Designing an antibody against an Exiguobacterium DUF2187 protein

How can an antibody hold a surface where acidic side chains lie beside greasy ones? Nonpolar groups gain from being covered, but a carboxylate taken out of water needs a polar partner in return. The DUF2187 domain-containing protein from Exiguobacterium poses this problem across a site of strands, loops and a short helix. All structures and outcomes here are computed predictions, with nothing measured in an assay.

The target sequence: MGVSEEFLVGDIVKSTREGWVAEVTAVLTNTVIGDVSIMEEFQQLGLEFEKQVLLKSELELIERAS

The starting antibody Fv: VH: QVQLQESGPGLVKPSETLSLTCTVSGGPIRSGKYDWGWIRQPPGKGLEWIGSIRHSGSTNYNPSLKSRVTISVDTSKNQFSLKMNSMTAADTAVYYCARLVRLFSYYSTSSPHVRVDYWGQGTLVTVSS VL: QSALTQPPSVSGAPGQRVAISCTGSSANIGAGSPVHWYQQLPRTAPKLLIYGNDKRPSGVPDRFSGSQSGTSASLVITGLQPEDEADYFCQSTDSSTGAVVFGTGTKVTVL

A model of the two together, with the target as the first chain:
Amino acid sequence: MGVSEEFLVGDIVKSTREGWVAEVTAVLTNTVIGDVSIMEEFQQLGLEFEKQVLLKSELELIERAS
Amino acid sequence: QVQLQESGPGLVKPSETLSLTCTVSGGPIRSGKYDWGWIRQPPGKGLEWIGSIRHSGSTNYNPSLKSRVTISVDTSKNQFSLKMNSMTAADTAVYYCARLVRLFSYYSTSSPHVRVDYWGQGTLVTVSS
Amino acid sequence: QSALTQPPSVSGAPGQRVAISCTGSSANIGAGSPVHWYQQLPRTAPKLLIYGNDKRPSGVPDRFSGSQSGTSASLVITGLQPEDEADYFCQSTDSSTGAVVFGTGTKVTVL
Repeated sequence: MGVSEEFLVGDIVKSTREGWVAEVTAVLTNTVIGDVSIMEEFQQLGLEFEKQVLLKSELELIERAS
Repeated sequence: QVQLQESGPGLVKPSETLSLTCTVSGGPIRSGKYDWGWIRQPPGKGLEWIGSIRHSGSTNYNPSLKSRVTISVDTSKNQFSLKMNSMTAADTAVYYCARLVRLFSYYSTSSPHVRVDYWGQGTLVTVSS
Repeated sequence: QSALTQPPSVSGAPGQRVAISCTGSSANIGAGSPVHWYQQLPRTAPKLLIYGNDKRPSGVPDRFSGSQSGTSASLVITGLQPEDEADYFCQSTDSSTGAVVFGTGTKVTVL
């Protein structure tokens, strides 16, 4: 659970607990707000946006915002 | 409904540069869900991906065309553009702009897979003296 | 990256079943990259027909179905209709570079 770097809005992250992949839309003290509708599994359900509250301690950085 | 519309000249002289712009309406270009792409189709032939751009400016190009292609984005105008240098008769084709959906899954986070969910109408570009 | 290989043409009578193969490699379909299918009616832009190997967008009849196995994929049209006469393209992604790879295209003829 190595959260050694600061998360930024626009980052692509993976939740180690849920297995979700999300785009960070807001950064809070211990959590981020992530849009999980980026995931194929959720897009197949027709979701345009699916906001989830994610603990920073459970996130892995997949792709840094620009 | 999202719509994409190509604009630019339909005739280009050999050795000159093609310049096309795609205007996106019905939704913002600034989104991490999508890549914005150019695809071409020579008359009577198949589809060839030219390249794509993210709203951040990050690009990915077809290796066979990379040396002469530049794709750019202007999020304030909700537009993205294609420049292709050194045009020849072999570059005559219908050029499409496209919205590509980036696909992430529980099982694949290391490589972005994409599909095209919206195509522009297409614009014929003829390369002729 | 090499194009995905499709037969140049297939044909069938109205009401019949046709199948279109799409053969890739270990770098795309064989690496688990999903396969999408596009229908291109004469003188029009392509439109999405099947996505994620086997899913139909809203408005696509259930006589269109897709599947994937190994390094290949297949589109099946049952109950063939005259309006299904079109070009069909498969598409996948190179798993390492993200390059978009289209199939060579198949013309479906309704006899």

Numbering runs sequentially along each chain. HC and LC mark the antibody's heavy and light chains, and residues without either label are the target's. Each round mutates the baseline, the best design so far, and is compared with it.

At the start, CDR-H3 supplies much of the interface: HC F104 rests on target I12, V21 and I38, HC Y106 lies alongside, and HC R102 pairs with target E63.

Q: Is HC Y106F, in CDR-H3, predicted to bind better or worse than the baseline?

A: Neither; about the same, so the baseline stays. Tyrosine lies against target G19, W20, M39 and E41, and phenylalanine does likewise, keeping a backbone hydrogen bond to E41. The hydrogen bonds to W20 and K14 disappear, while small contacts shift elsewhere. The hydroxyl appears dispensable.

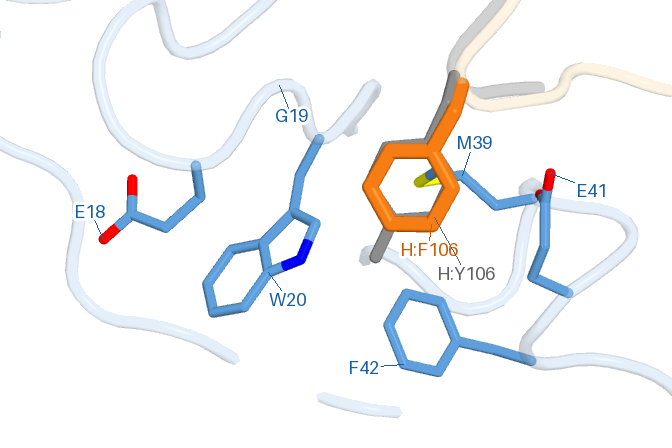
HC Y106F near target G19, W20, M39 and E41, with the old side chain gray, the new one orange and target residues blue. The close-ups each come from a single predicted structure, whose polar contacts are dashed; some don't hold up in repeat predictions, and the text doesn't count them.

Q: Is predicted binding preserved with HC Y106D?

A: No, it falls sharply, and the mutation is dropped. No reliable pose emerges, so we can only infer why. Aspartate gives up the ring that covers target G19, W20 and M39, and would put a negative charge near E41.

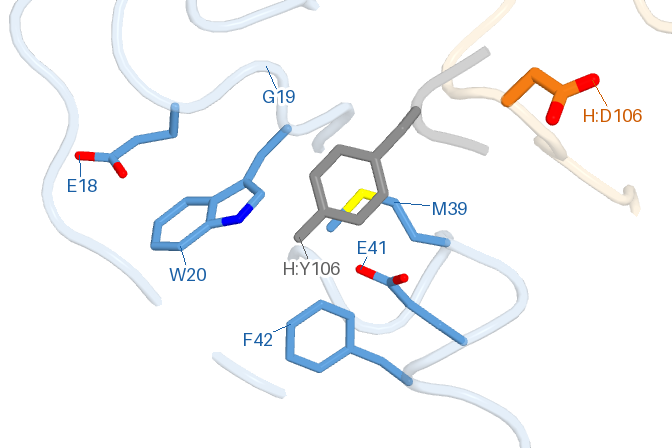
HC Y106D near target G19, W20, M39 and E41.

Q: Would you rate HC K33S + HC F104K as positive, negative or null for predicted affinity?

A: Strongly negative, most likely, and neither is kept. In CDR-H1, HC K33 forms a salt bridge with target D35 and hydrogen bonds to S37 and the E48 backbone. Serine is short and uncharged, while lysine at HC 104 would bring charge onto a nonpolar patch. With the placement now uncertain, either could be responsible.

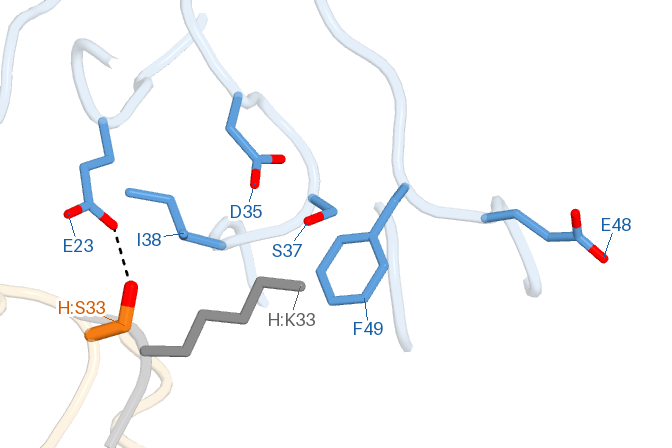
HC K33S near target D35, S37 and E48.

Q: Should we expect LC Y51R to bind better or worse?

A: About the same, and the baseline stands. This framework tyrosine only grazes target Q44. Arginine brushes E40, Q43 and Q44 but forms no salt bridge, which may explain why adding positive charge achieves so little.

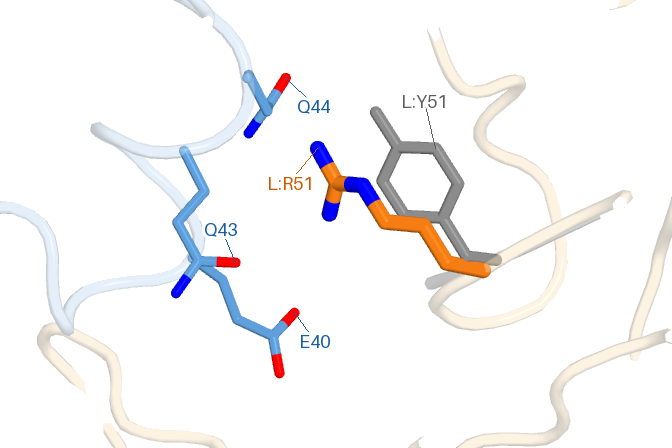
LC Y51R near target E40, Q43 and Q44.

Q: Does modelled binding survive LC Y51F?

A: Yes, essentially unchanged, so we keep the same baseline. Phenylalanine skims target Q43 and Q44, much as tyrosine skims Q44. At the rim of the interface, this hydroxyl seems to have little to do.

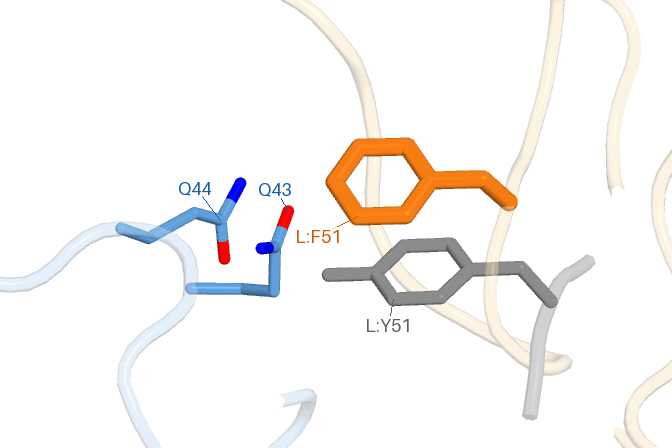
LC Y51F near target Q43 and Q44.

Q: Is HC F104W + HC S110Y positive, negative or null for computed affinity?

A: Positive, most likely, and the pair enters the baseline. Tryptophan covers the same target I12, V21 and I38, and the backbone hydrogen bond with E40 is joined by one with I38. Farther along CDR-H3, HC S110 has no lasting contact, whereas tyrosine lies against target E60 and I62 and hydrogen bonds to E60. A ring with a polar tip suits such a mixed surface.

HC L103 also settles against target I38, E40 and Q43, while HC G32 loses its hydrogen bond to E23. Because the mutations arrive together, we cannot divide the credit.

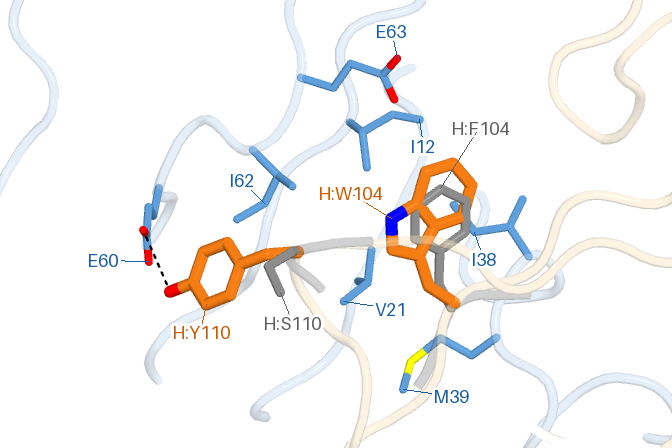
HC F104W + HC S110Y near target I12, V21, I38, E60 and I62.

Q: Will HC W104L bind better or worse in the prediction?

A: Much worse, so tryptophan stays. The antibody no longer has a well-defined position on the target. Leucine is hydrophobic too, but it probably lacks the broad, flat face needed to span target I12, V21 and I38.

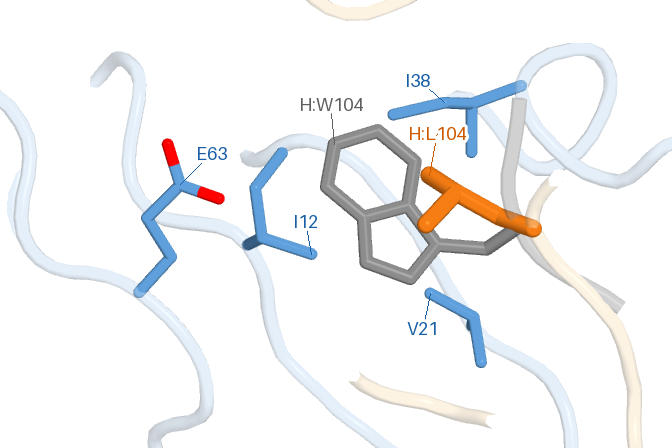
HC W104L near target I12, V21 and I38.

Q: Is binding expected to hold with HC S105G + HC R115F?

A: No, it drops steeply, with no dependable pose, and both are discarded. Both positions are in CDR-H3. HC S105 only grazes target M39 and E41, but glycine could loosen the loop. HC R115 forms a salt bridge with target E40 in this baseline, which phenylalanine cannot replace. Either change could contribute.

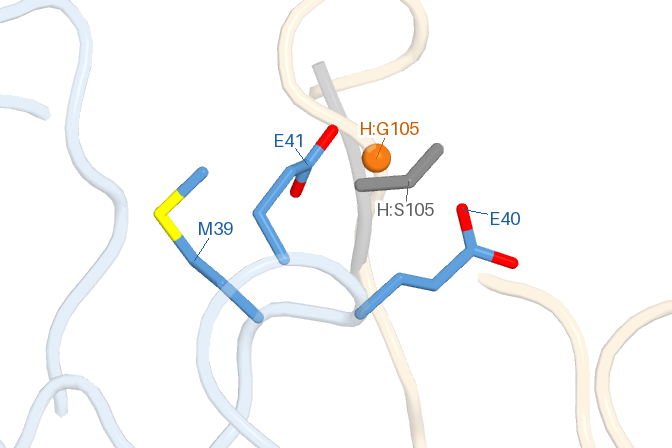
HC S105G near target M39, E40 and E41.

Q: How would you rate HC W104F + HC Y106S for predicted affinity?

A: Negative, most likely, so the baseline remains. Phenylalanine keeps the packing and backbone bonds of HC W104. Serine hydrogen bonds to target E41 but leaves G19, W20 and M39 without the ring's cover. HC T109 also loses target V21, and HC Y110 loses E60. The missing ring is a plausible cause, although this round does not isolate it.

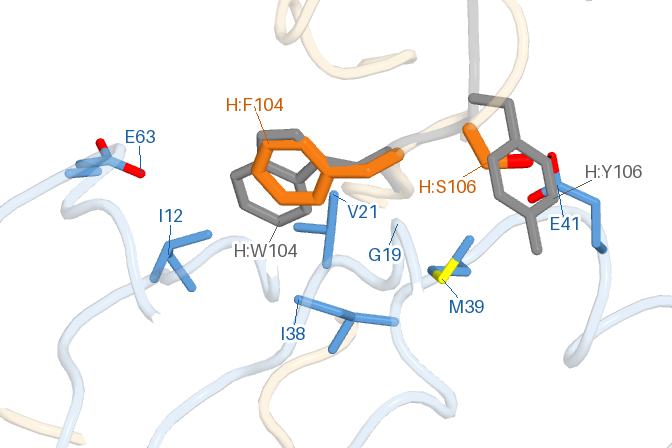
HC W104F + HC Y106S near target I12, G19, V21, I38, M39 and E41.

Q: Does HC R102M + HC R115Y make predicted binding better or worse?

A: Far worse, and neither goes forward. These arginines form salt bridges with target E63 and E40, respectively. Methionine and tyrosine offer bulk without charge, and the resulting pose is too uncertain to read. Charge pairing probably matters on this acidic surface, though we cannot say which bridge matters more.

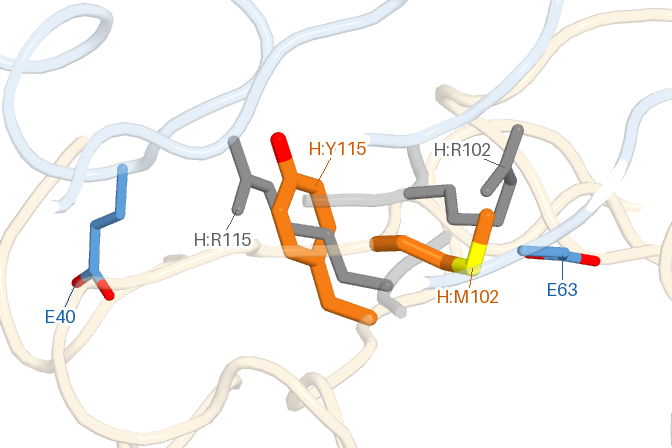
HC R102M + HC R115Y near target E63 and E40.

Q: Is computed binding retained with HC W104M + LC P34H?

A: No, it is greatly reduced, and both are set aside. Methionine puts a thin, flexible chain where a rigid ring covers target I12, V21 and I38. In CDR-L1, LC P34 makes only glancing contact with E40, though replacing proline could reshape that loop. No trustworthy complex emerges to separate these effects.

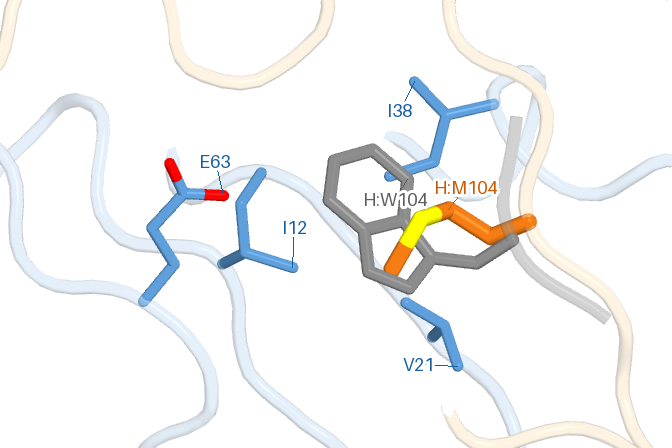
HC W104M near target I12, V21 and I38.

Q: Positive, negative or null: what does HC T109S do to predicted affinity?

A: Positive, most likely, and it joins the baseline. In CDR-H3, threonine touches target K14 and V21, while serine, a methyl group smaller, touches only K14. The contacts do not explain the gain. Perhaps the unbranched side chain lets the loop settle more easily.

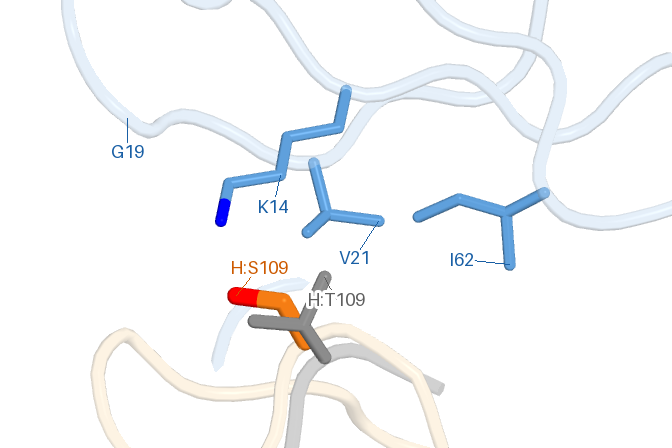
HC T109S near target K14 and V21.

Q: Would HC W104F + HC S105K be predicted to bind better or worse?

A: Much worse, with no settled pose, so the baseline is unchanged. Phenylalanine has covered the target's I12, V21 and I38 before, so suspicion leans toward lysine, without proof. HC S105 sits lightly against target M39, E40 and E41. A long side chain may not fit there, however attractive the nearby acids look.

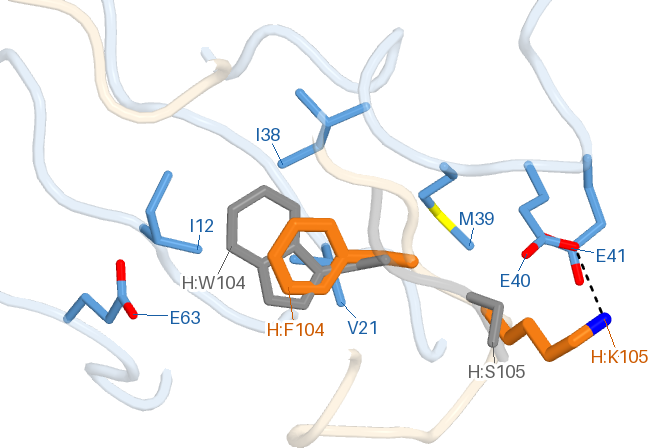
HC W104F + HC S105K near target I12, V21, I38, M39, E40 and E41.

Q: Is modelled binding preserved with HC Y106F + LC Y51K?

A: Preserved and improved, and both are carried forward. Phenylalanine keeps the packing against target G19, W20, M39, E41 and F42 and the backbone bond to E41, giving up the hydrogen bond to W20. LC Y51 has no persistent contact in this baseline, whereas lysine brushes target E40, Q43 and Q44. HC R115 also gains packing against E40.

Lysine might complement the acidic surface, but arginine there made little difference earlier, as did HC Y106F alone. The gain belongs to the pair in this background.

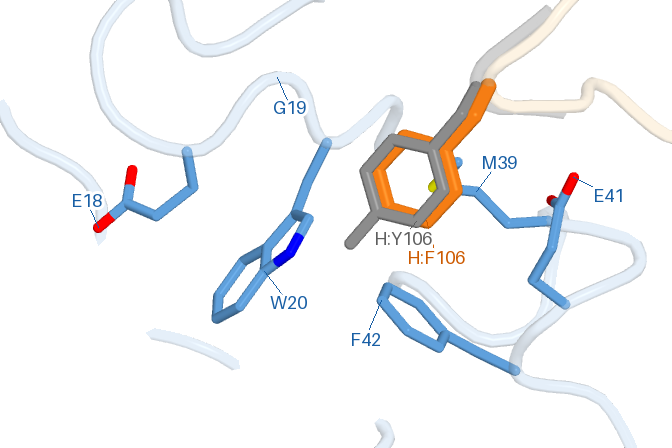
HC Y106F near target G19, W20, M39, E41 and F42.

Q: What is your rating of HC W104M + HC R115S for expected affinity?

A: Strongly negative, most likely, and neither is adopted. Methionine removes the ring over target I12, V21 and I38, while serine gives up arginine's packing and salt bridge with E40. No convincing pose remains, and either loss might account for that.

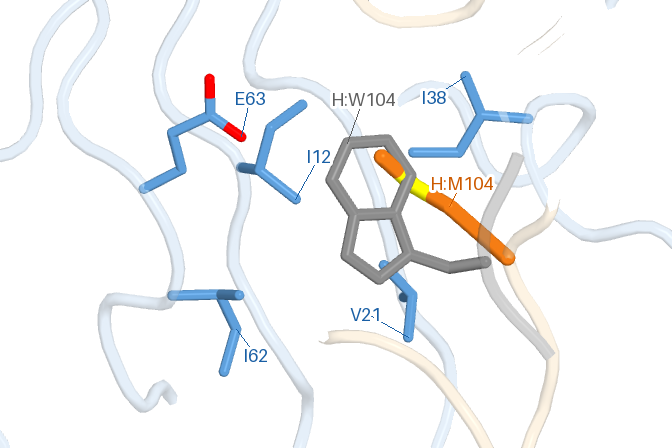
HC W104M near target I12, V21 and I38.

The best design overall carries HC F104W + HC Y106F + HC T109S + HC S110Y + LC Y51K. It is predicted to bind far better than the start, with moderate confidence in the modelled interface.

Its sequence: VH: QVQLQESGPGLVKPSETLSLTCTVSGGPIRSGKYDWGWIRQPPGKGLEWIGSIRHSGSTNYNPSLKSRVTISVDTSKNQFSLKMNSMTAADTAVYYCARLVRLWSFYSSYSPHVRVDYWGQGTLVTVSS VL: QSALTQPPSVSGAPGQRVAISCTGSSANIGAGSPVHWYQQLPRTAPKLLIKGNDKRPSGVPDRFSGSQSGTSASLVITGLQPEDEADYFCQSTDSSTGAVVFGTGTKVTVL

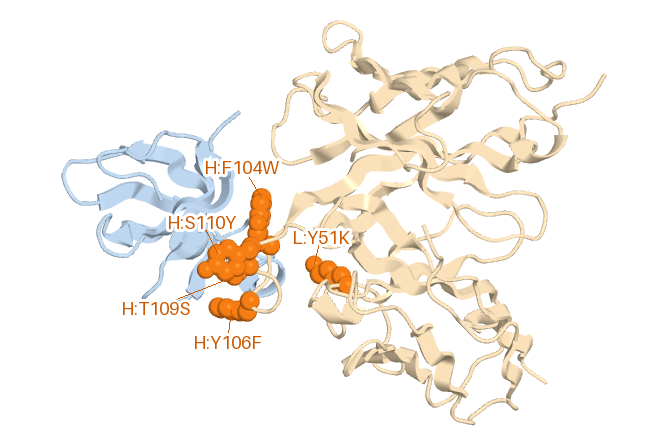
The final complex, with the target pale blue, the antibody pale orange and side chains that differ from the start as orange spheres.

So what does this target want? The predictions favor an interface carried by CDR-H3, with an aromatic ring at HC 104 over target I12, V21 and I38, and another at HC 106 over G19, W20 and M39. The best design uses tryptophan and phenylalanine, respectively, with HC L103 packing beside them. It places a small serine at HC 109 against target K14, and tyrosine at HC 110 against E60 and I62.

Around these rings, the predictions favor keeping HC R102 paired with target E63 and HC R115 with E40, which HC H113 also hydrogen bonds. LC 51 tolerates both aromatic and basic side chains. Avoid a nonaromatic residue at HC 104 or an acid at HC 106. Be wary, too, of replacing either arginine or HC S105, although those changes were tested only alongside other mutations.